# Reshaping a minibinder against a Fis family transcriptional regulator

The target is a Fis family transcriptional regulator from Burkholderiaceae, possibly a single domain of the full protein. The site spans several helices and a loop near the C-terminus, and mixes hydrophobic and charged side chains.

Target sequence: MLLPLPVARGRALSLENHLALATVRAGHGNPDQLCRLLQVVYLAFYLREETAAGAEIDPYRRAEAALDACIRRVKHHTPCLMLDLELAAVERVVVLHDQQLAGTSKHRYAQAWERLQRFIASQQRSPIPAIATGQ

The starting design is a helical minibinder of 88 residues: NPLKLLKKLEKKLIKKLRKKLKKEFENGFDDEFIKEFVDELKMEMYILYKAMVDENDDDEDLIKDLDKQHDEFQDVVEKEVKEYKKKR

Modelled complex:
Amino acid sequence: MLLPLPVARGRALSLENHLALATVRAGHGNPDQLCRLLQVVYLAFYLREETAAGAEIDPYRRAEAALDACIRRVKHHTPCLMLDLELAAVERVVVLHDQQLAGTSKHRYAQAWERLQRFIASQQRSPIPAIATGQ
Amino acid sequence: NPLKLLKKLEKKLIKKLRKKLKKEFENGFDDEFIKEFVDELKMEMYILYKAMVDENDDDEDLIKDLDKQHDEFQDVVEKEVKEYKKKR
């Protein structure tokens, strides 16, 4: 029997994620918030099967693209600002992740974290599958 | 030069790591706090590495150099943490 993620732990994670998003939305973002948000996007992707609402891959692709675009702007010495459409894409995944945190087990969350760490150690550019162009 | 910039940023992150490890040794905090800091530091470096590879995706030789430098960074981080753990 798998123990659920403790409610207090899930709430603390959710608060940290939403605070990072709010900081970027307010124009006070720095690379630390972008790192946290990209981490959330990848964890949410690994946990996408925890909820029916989160099963589609496209929201994770859009959120990753939004964060990549913002990161490119920061690298060129522009402020850490996200466009409204980029913020909406990231917020959707943060909200999906809240649902995942409420329903996941300690074990499944730990597995998602381990997958993220293995991915970071790899030479791969994204854990999220590209859109297959069949034709 | 992207490779020189990556090396400079890696040096900054390793310096940050060393400061954190010294502070945790003095305060006696457990391995969980160190692991969380190391995981966040690795994510920060990954993002910088990814941005450089993505911006230079047509330069295969540069990408090989960036990949190699990223692997070396991972090894350095592991070595620093192991040295800290030996002192405890």

All structures and binding effects here come from calculation, not experiment. Each round makes substitutions in the current lead, the best design so far. At first this is the starting design, which has no reliable placement on the target. Substituted residues always belong to the binder, and their contact partners to the target.

## Round 1: D39H, E44F, K50F and I63V

Three charged residues on binder helix 2 become aromatic, and I63 on helix 3 is shortened. None has an assignable partner beforehand. Predicted binding is reduced, so the starting design stays. The variant's placement is also uncertain, and contacts cannot explain the decline.

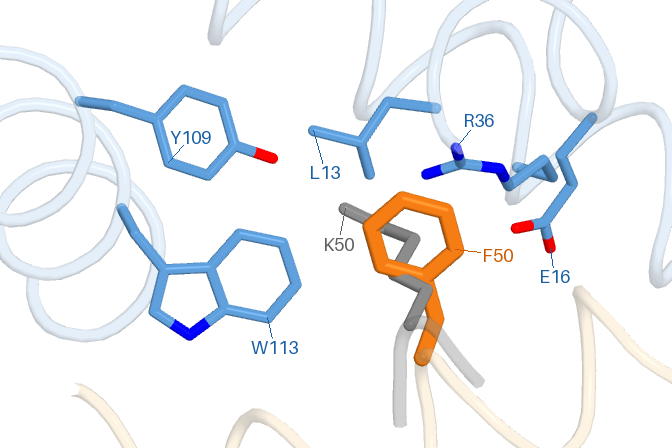
K50F near target L13, E16, R36 and W113, with the old binder overlaid on the new pose (old side chain gray, new one orange, target residues blue). Each close-up shows one of several predicted models, with close polar atoms joined by dashes; the text goes by what most predictions agree on, which may be fewer bonds.

## Round 2: D67E and D71Q

Two helix 3 aspartates without defined partners are lengthened, and one loses its charge. Predicted binding is essentially unchanged. There is still no dependable interface to interpret, and neither substitution is kept.

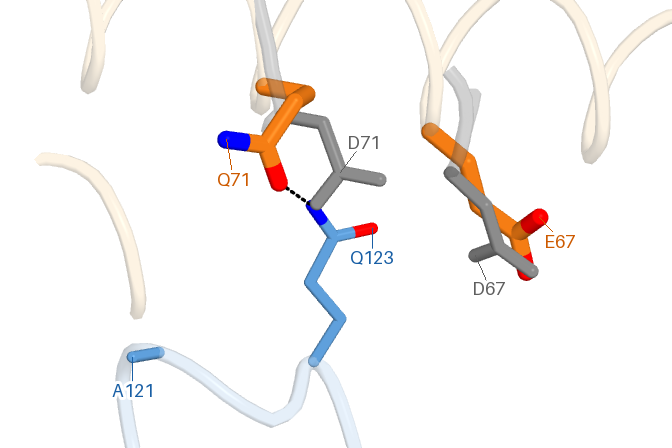
D71Q and D67E beside target A121 and Q123.

## Round 3: K50R and Q74F

K50 on helix 2 becomes arginine and Q74 on helix 3 becomes phenylalanine, neither having established contacts. Predicted affinity rises, and this variant becomes the current lead.

The binder now adopts a defined position. R50 forms salt bridges with target E64 and D68, hydrogen bonds to Y42, and lies along R125 while bonding to its backbone. F74 rests on target I120 and A121. The polar network, the hydrophobic contact or both may anchor the complex.

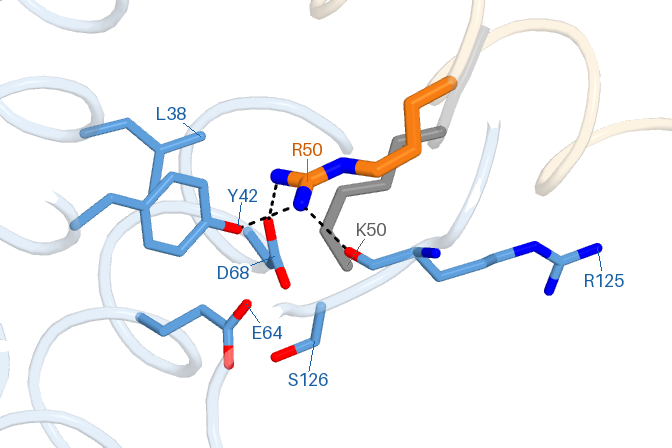
K50R among target Y42, E64, D68 and R125.

## Round 4: D39Q and Y46V

Glutamine replaces D39, which lies against target W113 and Q117. Valine replaces Y46, which contacts F119 and I120 and hydrogen bonds to the backbone of Q124 and R125. The calculation strongly disfavors the pair, and the binder's placement becomes uncertain again. Valine probably cannot fill the space of an aromatic ring, though D39Q may contribute.

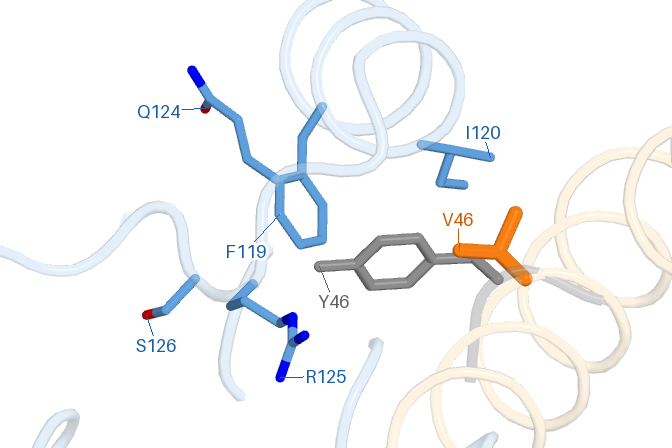
Y46V beside target F119, I120, Q124 and R125.

## Round 5: R50L and D71L

Leucines replace R50, the partner of target E64 and D68, and D71, which hydrogen bonds to Q123. Predicted affinity falls sharply. No reliable arrangement remains, plausibly because leucine can neither balance the target's acids nor make side-chain hydrogen bonds.

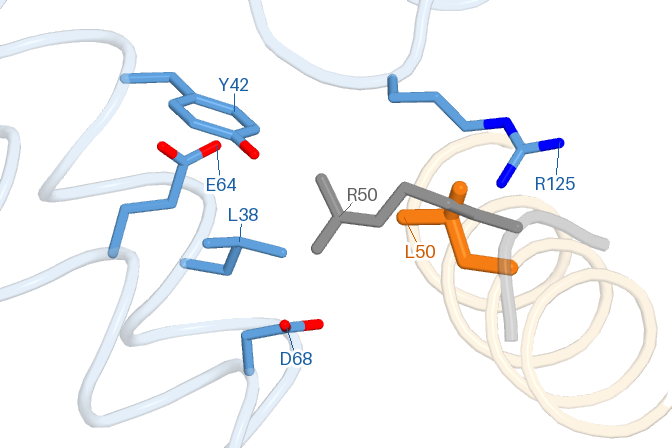
R50L among target Y42, E64, D68 and R125.

## Round 6: M43F and L48F

Two helix 2 residues become phenylalanine. M43 sits against target C35, L38, Q39 and Y42, while L48 has no consistent partner. The substitutions are predicted to stabilize the complex, and both are carried forward.

F43 keeps the methionine's neighbors and also reaches L116 and I120, while F48 meets P31, C35 and I71. The broad rings likely fill space between target helices. Elsewhere, binder K12 and K16 gain salt bridges to target D32, and binder D67 loses touch with Q123.

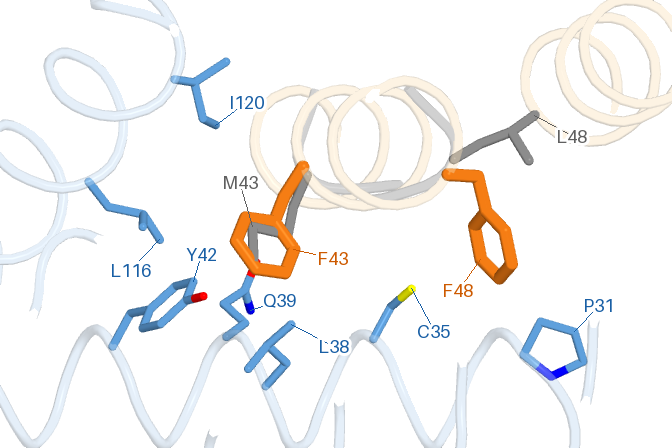
M43F and L48F with target P31, C35, L38, Q39, Y42, L116 and I120.

## Round 7: E36A and F43E

Alanine replaces E36, which pairs with target R9, and glutamate replaces F43 amid L38, Y42, L116 and I120. Predicted binding is greatly reduced, and the model no longer settles on a placement. Burying a carboxylate in largely nonpolar surroundings is a likely cost, perhaps compounded by the missing salt bridge.

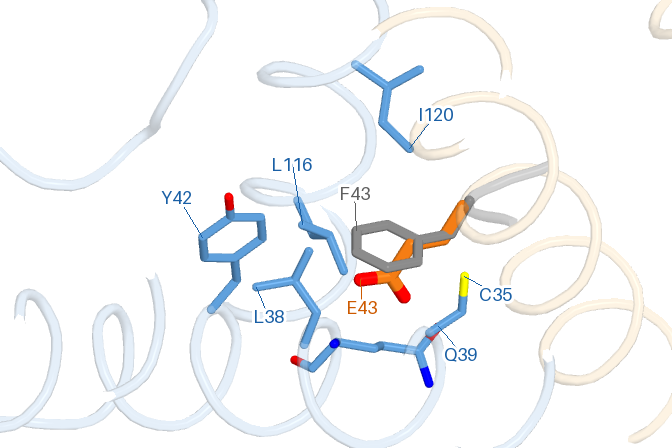
F43E overlaid on the current lead's pose, among target L38, Y42, L116 and I120.

## Round 8: E40D, Y46F, R50K and A51V

Before these substitutions, E40 pairs with target R36 and touches W113, and Y46 contacts F119, I120 and the Q124 backbone. R50 engages Y42, D68 and R125, and A51 meets K75. The calculation favors the set, and all four enter the current lead.

D40 hydrogen bonds to target Q39. F46 gives up the backbone bond but adds contacts with Y42 and R125, suggesting that the ring matters more than the hydroxyl. K50 bridges both E64 and D68, and V51 fits against D68, I71 and K75. Binder K35 also gains a salt bridge to E114. Closer packing may explain the gain, but no single substitution can be credited.

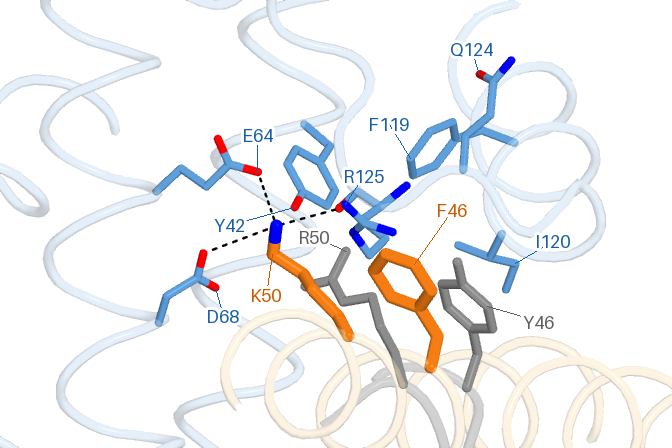
R50K and Y46F with target Y42, E64, D68, F119, I120 and R125.

## Round 9: F43V and D67K

F43, which reaches from target C35 across to I120, becomes valine. D67, now back against Q123, becomes lysine. The pair is predicted to destabilize the complex severely, leaving no trustworthy pose. Valine is probably too short to span the target helices, although the charge reversal could also matter.

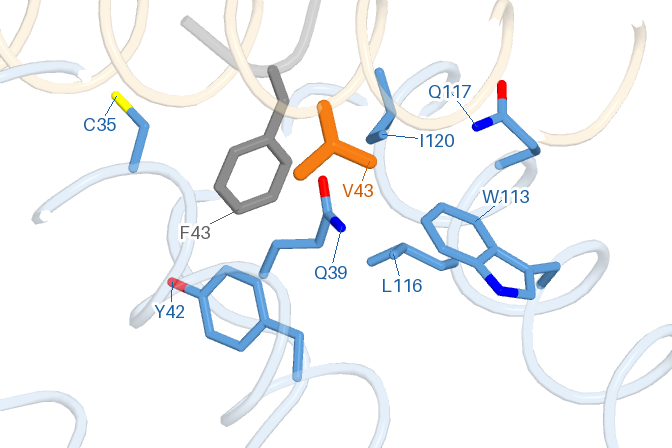
F43V among target C35, Q39, Y42, L116 and I120.

## Round 10: D39E and D71E

Each aspartate grows by one methylene group. D39 hydrogen bonds to target W113 and touches Q117, while D71 bonds to and rests against Q123. Predicted affinity falls steeply.

Both hydrogen bonds survive, but E71 no longer packs against Q123, and binder F48 loses target P31, I71 and V74. The longer side chains may shift the binder, though the local contacts hardly explain so large an effect.

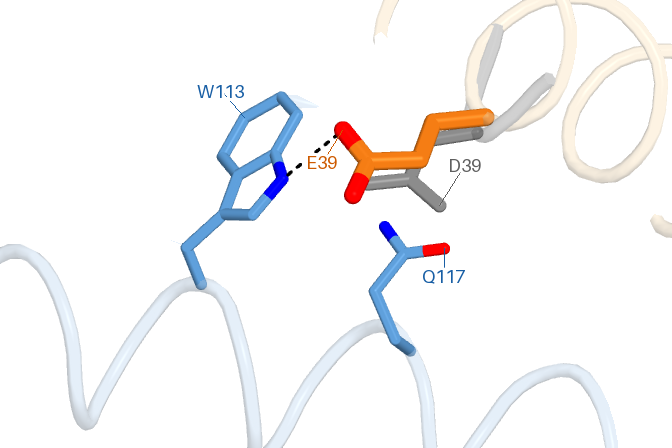
D39E beside target W113 and Q117.

## Round 11: K50N and V53D

Asparagine replaces K50, which pairs with target E64 and D68, and aspartate replaces V53, which leans on R125. This combination is heavily disfavored by the calculation.

N50 only grazes Q124, and D53 finds no lasting partner despite the nearby arginine. Binder F43 and F46 also lose some packing. Removing a positive charge and adding a negative one probably suits this acidic region poorly.

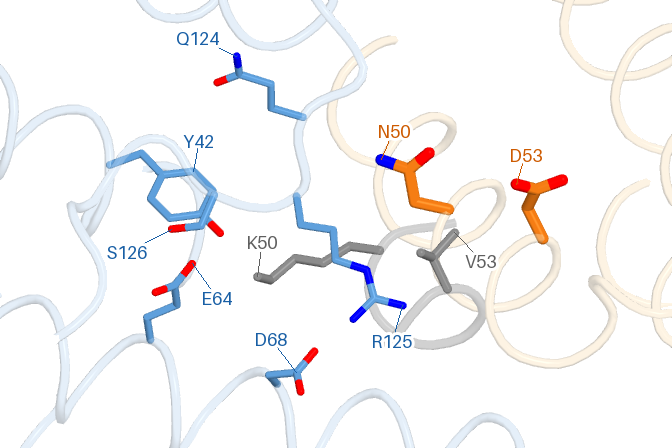
K50N and V53D with target E64, D68, Q124 and R125.

## Round 12: F43E and D67H

Glutamate is placed at F43, between target L38, Y42, L116 and I120, and histidine at D67, next to Q123. Predicted binding is much reduced, and the binder cannot be placed with confidence. The parallel with round 7 points toward buried charge at position 43, although neither round tests it alone.

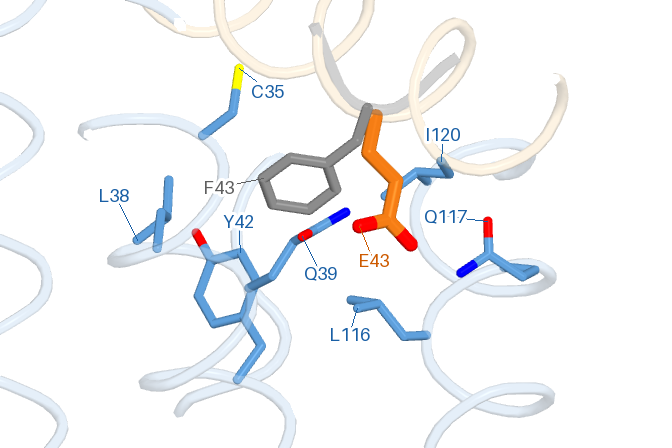
F43E superimposed on the current lead's pose, near target C35, L38, Y42 and I120.

## Round 13: K35V, D40H, V53W and D71Y

In the current lead, K35 pairs with target E114, D40 hydrogen bonds to Q39, V53 touches R125 and D71 bonds to Q123. Together the substitutions are predicted to destabilize the complex greatly.

V35 loses the salt bridge, H40 switches to target D32, and Y71 switches to the A121 backbone. W53 lies over Q123 and R125. These new contacts apparently fail to repay the losses, which include the bond from binder D39 to W113.

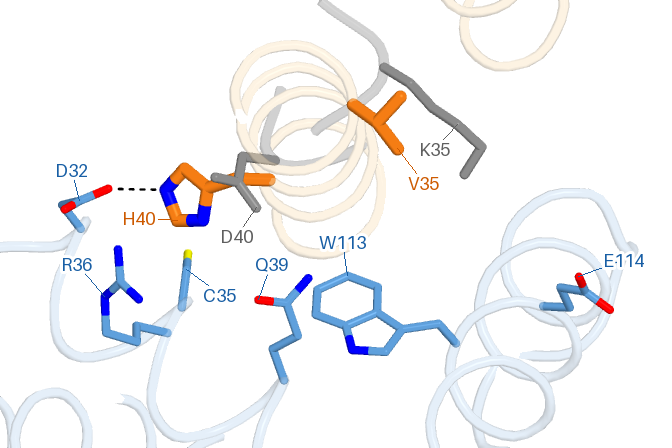
D40H and K35V with target D32, Q39, W113 and E114.

## Round 14: K42R and F74L

K42, which only brushes target I120, becomes arginine. F74, seated on I120 and A121, becomes leucine. Predicted affinity falls a long way.

R42 remains peripheral, L74 makes no persistent contact, and binder H70 loses its hydrogen bond to the I120 backbone. The missing ring seems the likelier cause, since leucine is hydrophobic but has less reach.

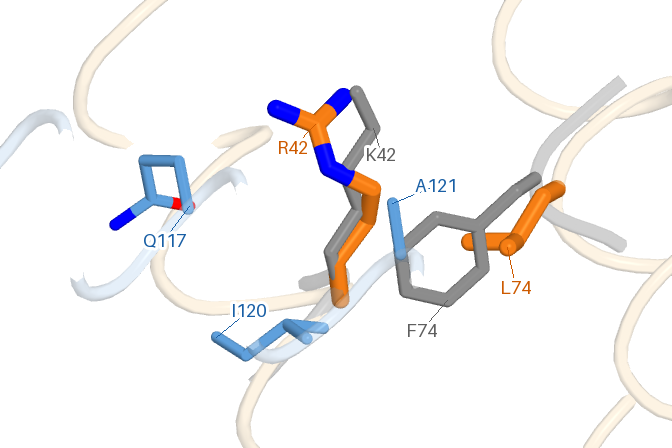
F74L and K42R beside target Q117, I120 and A121.

## Round 15: K50Y and E55V

Tyrosine replaces K50, the partner of target E64 and D68. Valine replaces E55, which forms salt bridges with R72 and K75 and a hydrogen bond with H76. The calculation strongly disfavors the variant and yields no dependable pose. Losing complementary charges at two neighboring patches is a plausible reason.

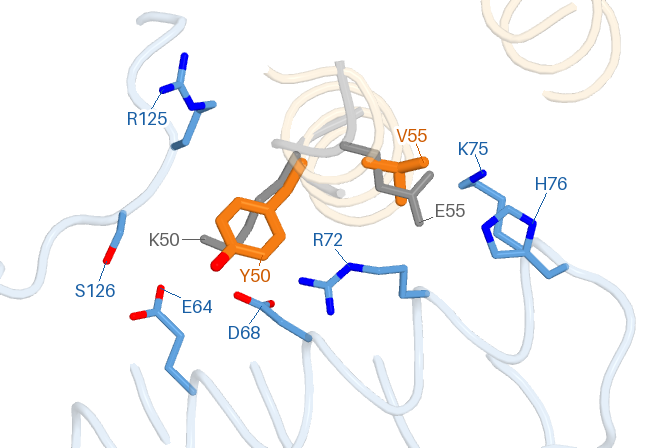
K50Y and E55V overlaid on the current lead's pose, with target E64, D68, R72, K75 and H76.

## Round 16: E55Y and F74I

E55, facing target R72, K75 and H76, becomes tyrosine, and F74, on I120 and A121, becomes isoleucine. Predicted binding is sharply reduced. The uncertain placement leaves no new contacts to inspect, but tyrosine lacks the charge for salt bridges, and isoleucine may fall short as leucine does.

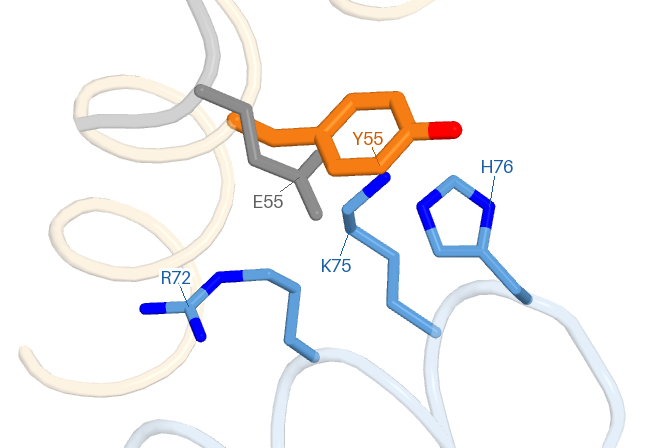
E55Y laid onto the current lead's pose, beside target R72, K75 and H76.

## Round 17: E44I and F74V

Isoleucine replaces E44, which touches target C35 and sits near the like-charged D32. Valine replaces F74 on I120 and A121. The result is a large fall in predicted affinity.

I44 keeps the C35 contact, but V74 disengages and binder H70 again loses its bond to I120. Any relief of charge repulsion seems outweighed by the loss of the ring.

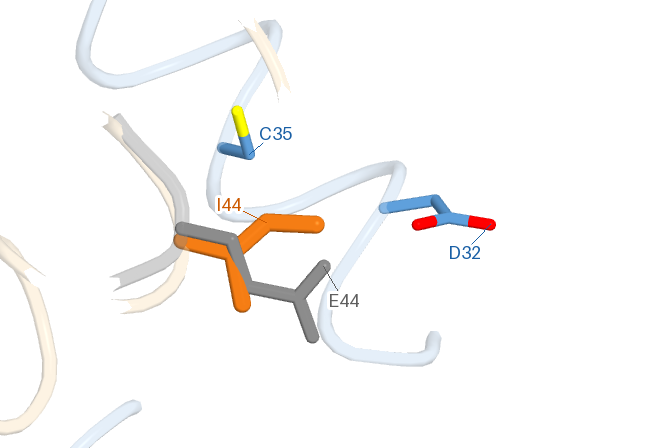
E44I beside target D32 and C35.

## Round 18: L5F and Y49W

L5 on helix 1, which has no regular partner, becomes phenylalanine. Y49, hydrogen bonded to the backbone of target Q123, becomes tryptophan. Predicted binding is improved, and both join the current lead.

F5 reaches target K75, while W49 trades the hydrogen bond for packing along Q123, Q124 and R125. Binder F46 loses its R125 contact. Either larger side chain may help by covering more surface at the edge of the site.

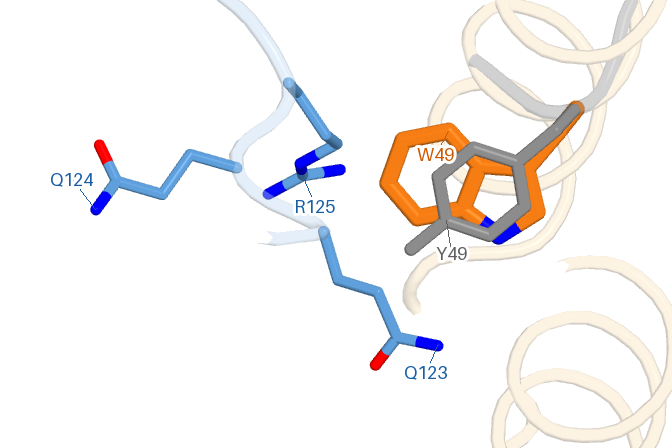
Y49W beside target Q123, Q124 and R125.

## Round 19: N27D and E36H

N27 on helix 1 becomes aspartate and E36 on helix 2 becomes histidine. Neither original residue holds a stable contact in the current lead. Predicted binding is about the same, so the pair is not adopted. D27 stays out of contact, and H36 meets target W113 with no evident net benefit.

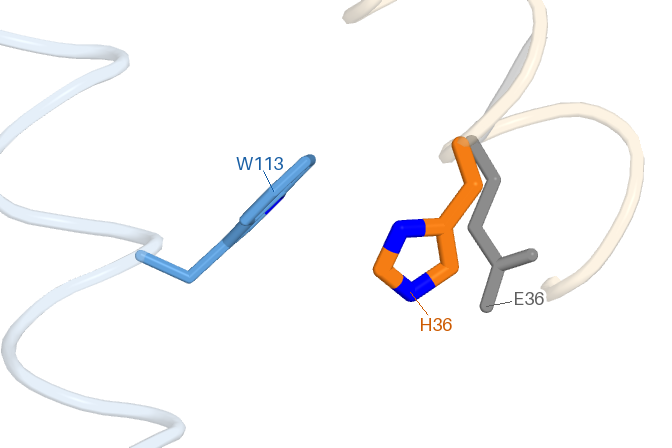
E36H beside target W113.

## The final design

The best design is the round 18 lead: NPLKFLKKLEKKLIKKLRKKLKKEFENGFDDEFIKEFVDDLKFEMFIFWKVMVDENDDDEDLIKDLDKQHDEFFDVVEKEVKEYKKKR

It carries L5F, E40D, M43F, Y46F, L48F, Y49W, A51V and Q74F, with position 50 back at lysine. The calculation favors it greatly over the start and models its interface with confidence.

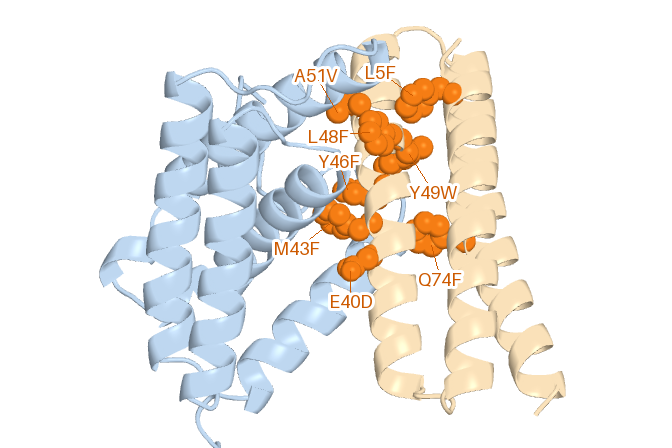
The final complex, with the target pale blue, the binder pale orange and side chains that differ from the start as orange spheres.

## What this target wants from a binder

The predictions favor an aromatic interface carried mainly by binder helix 2, though each preference is inferred from substitutions made in groups. Binder F43 spans target L38, Y42, L116 and I120, F46 covers F119 and I120, and F74 reaches I120 and A121 from helix 3. Around this core, hydrophobic F5, F48 and V51 gather near target K75, and W49 lies along the loop.

They also favor matched charges beside the core: lysine or arginine at binder position 50 for target E64 and D68, and glutamate at 55 near R72 and K75. Short aspartates at 39 and 71 appear to suit target W113 and Q123.

The calculation disfavors variants with an acid or valine at 43, valine at 46, an uncharged residue at 50 or 55, or an aliphatic side chain at 74. Even conservative exchanges, such as aspartate to glutamate or phenylalanine to leucine, can accompany large predicted losses, so length and shape deserve as much attention as chemical class.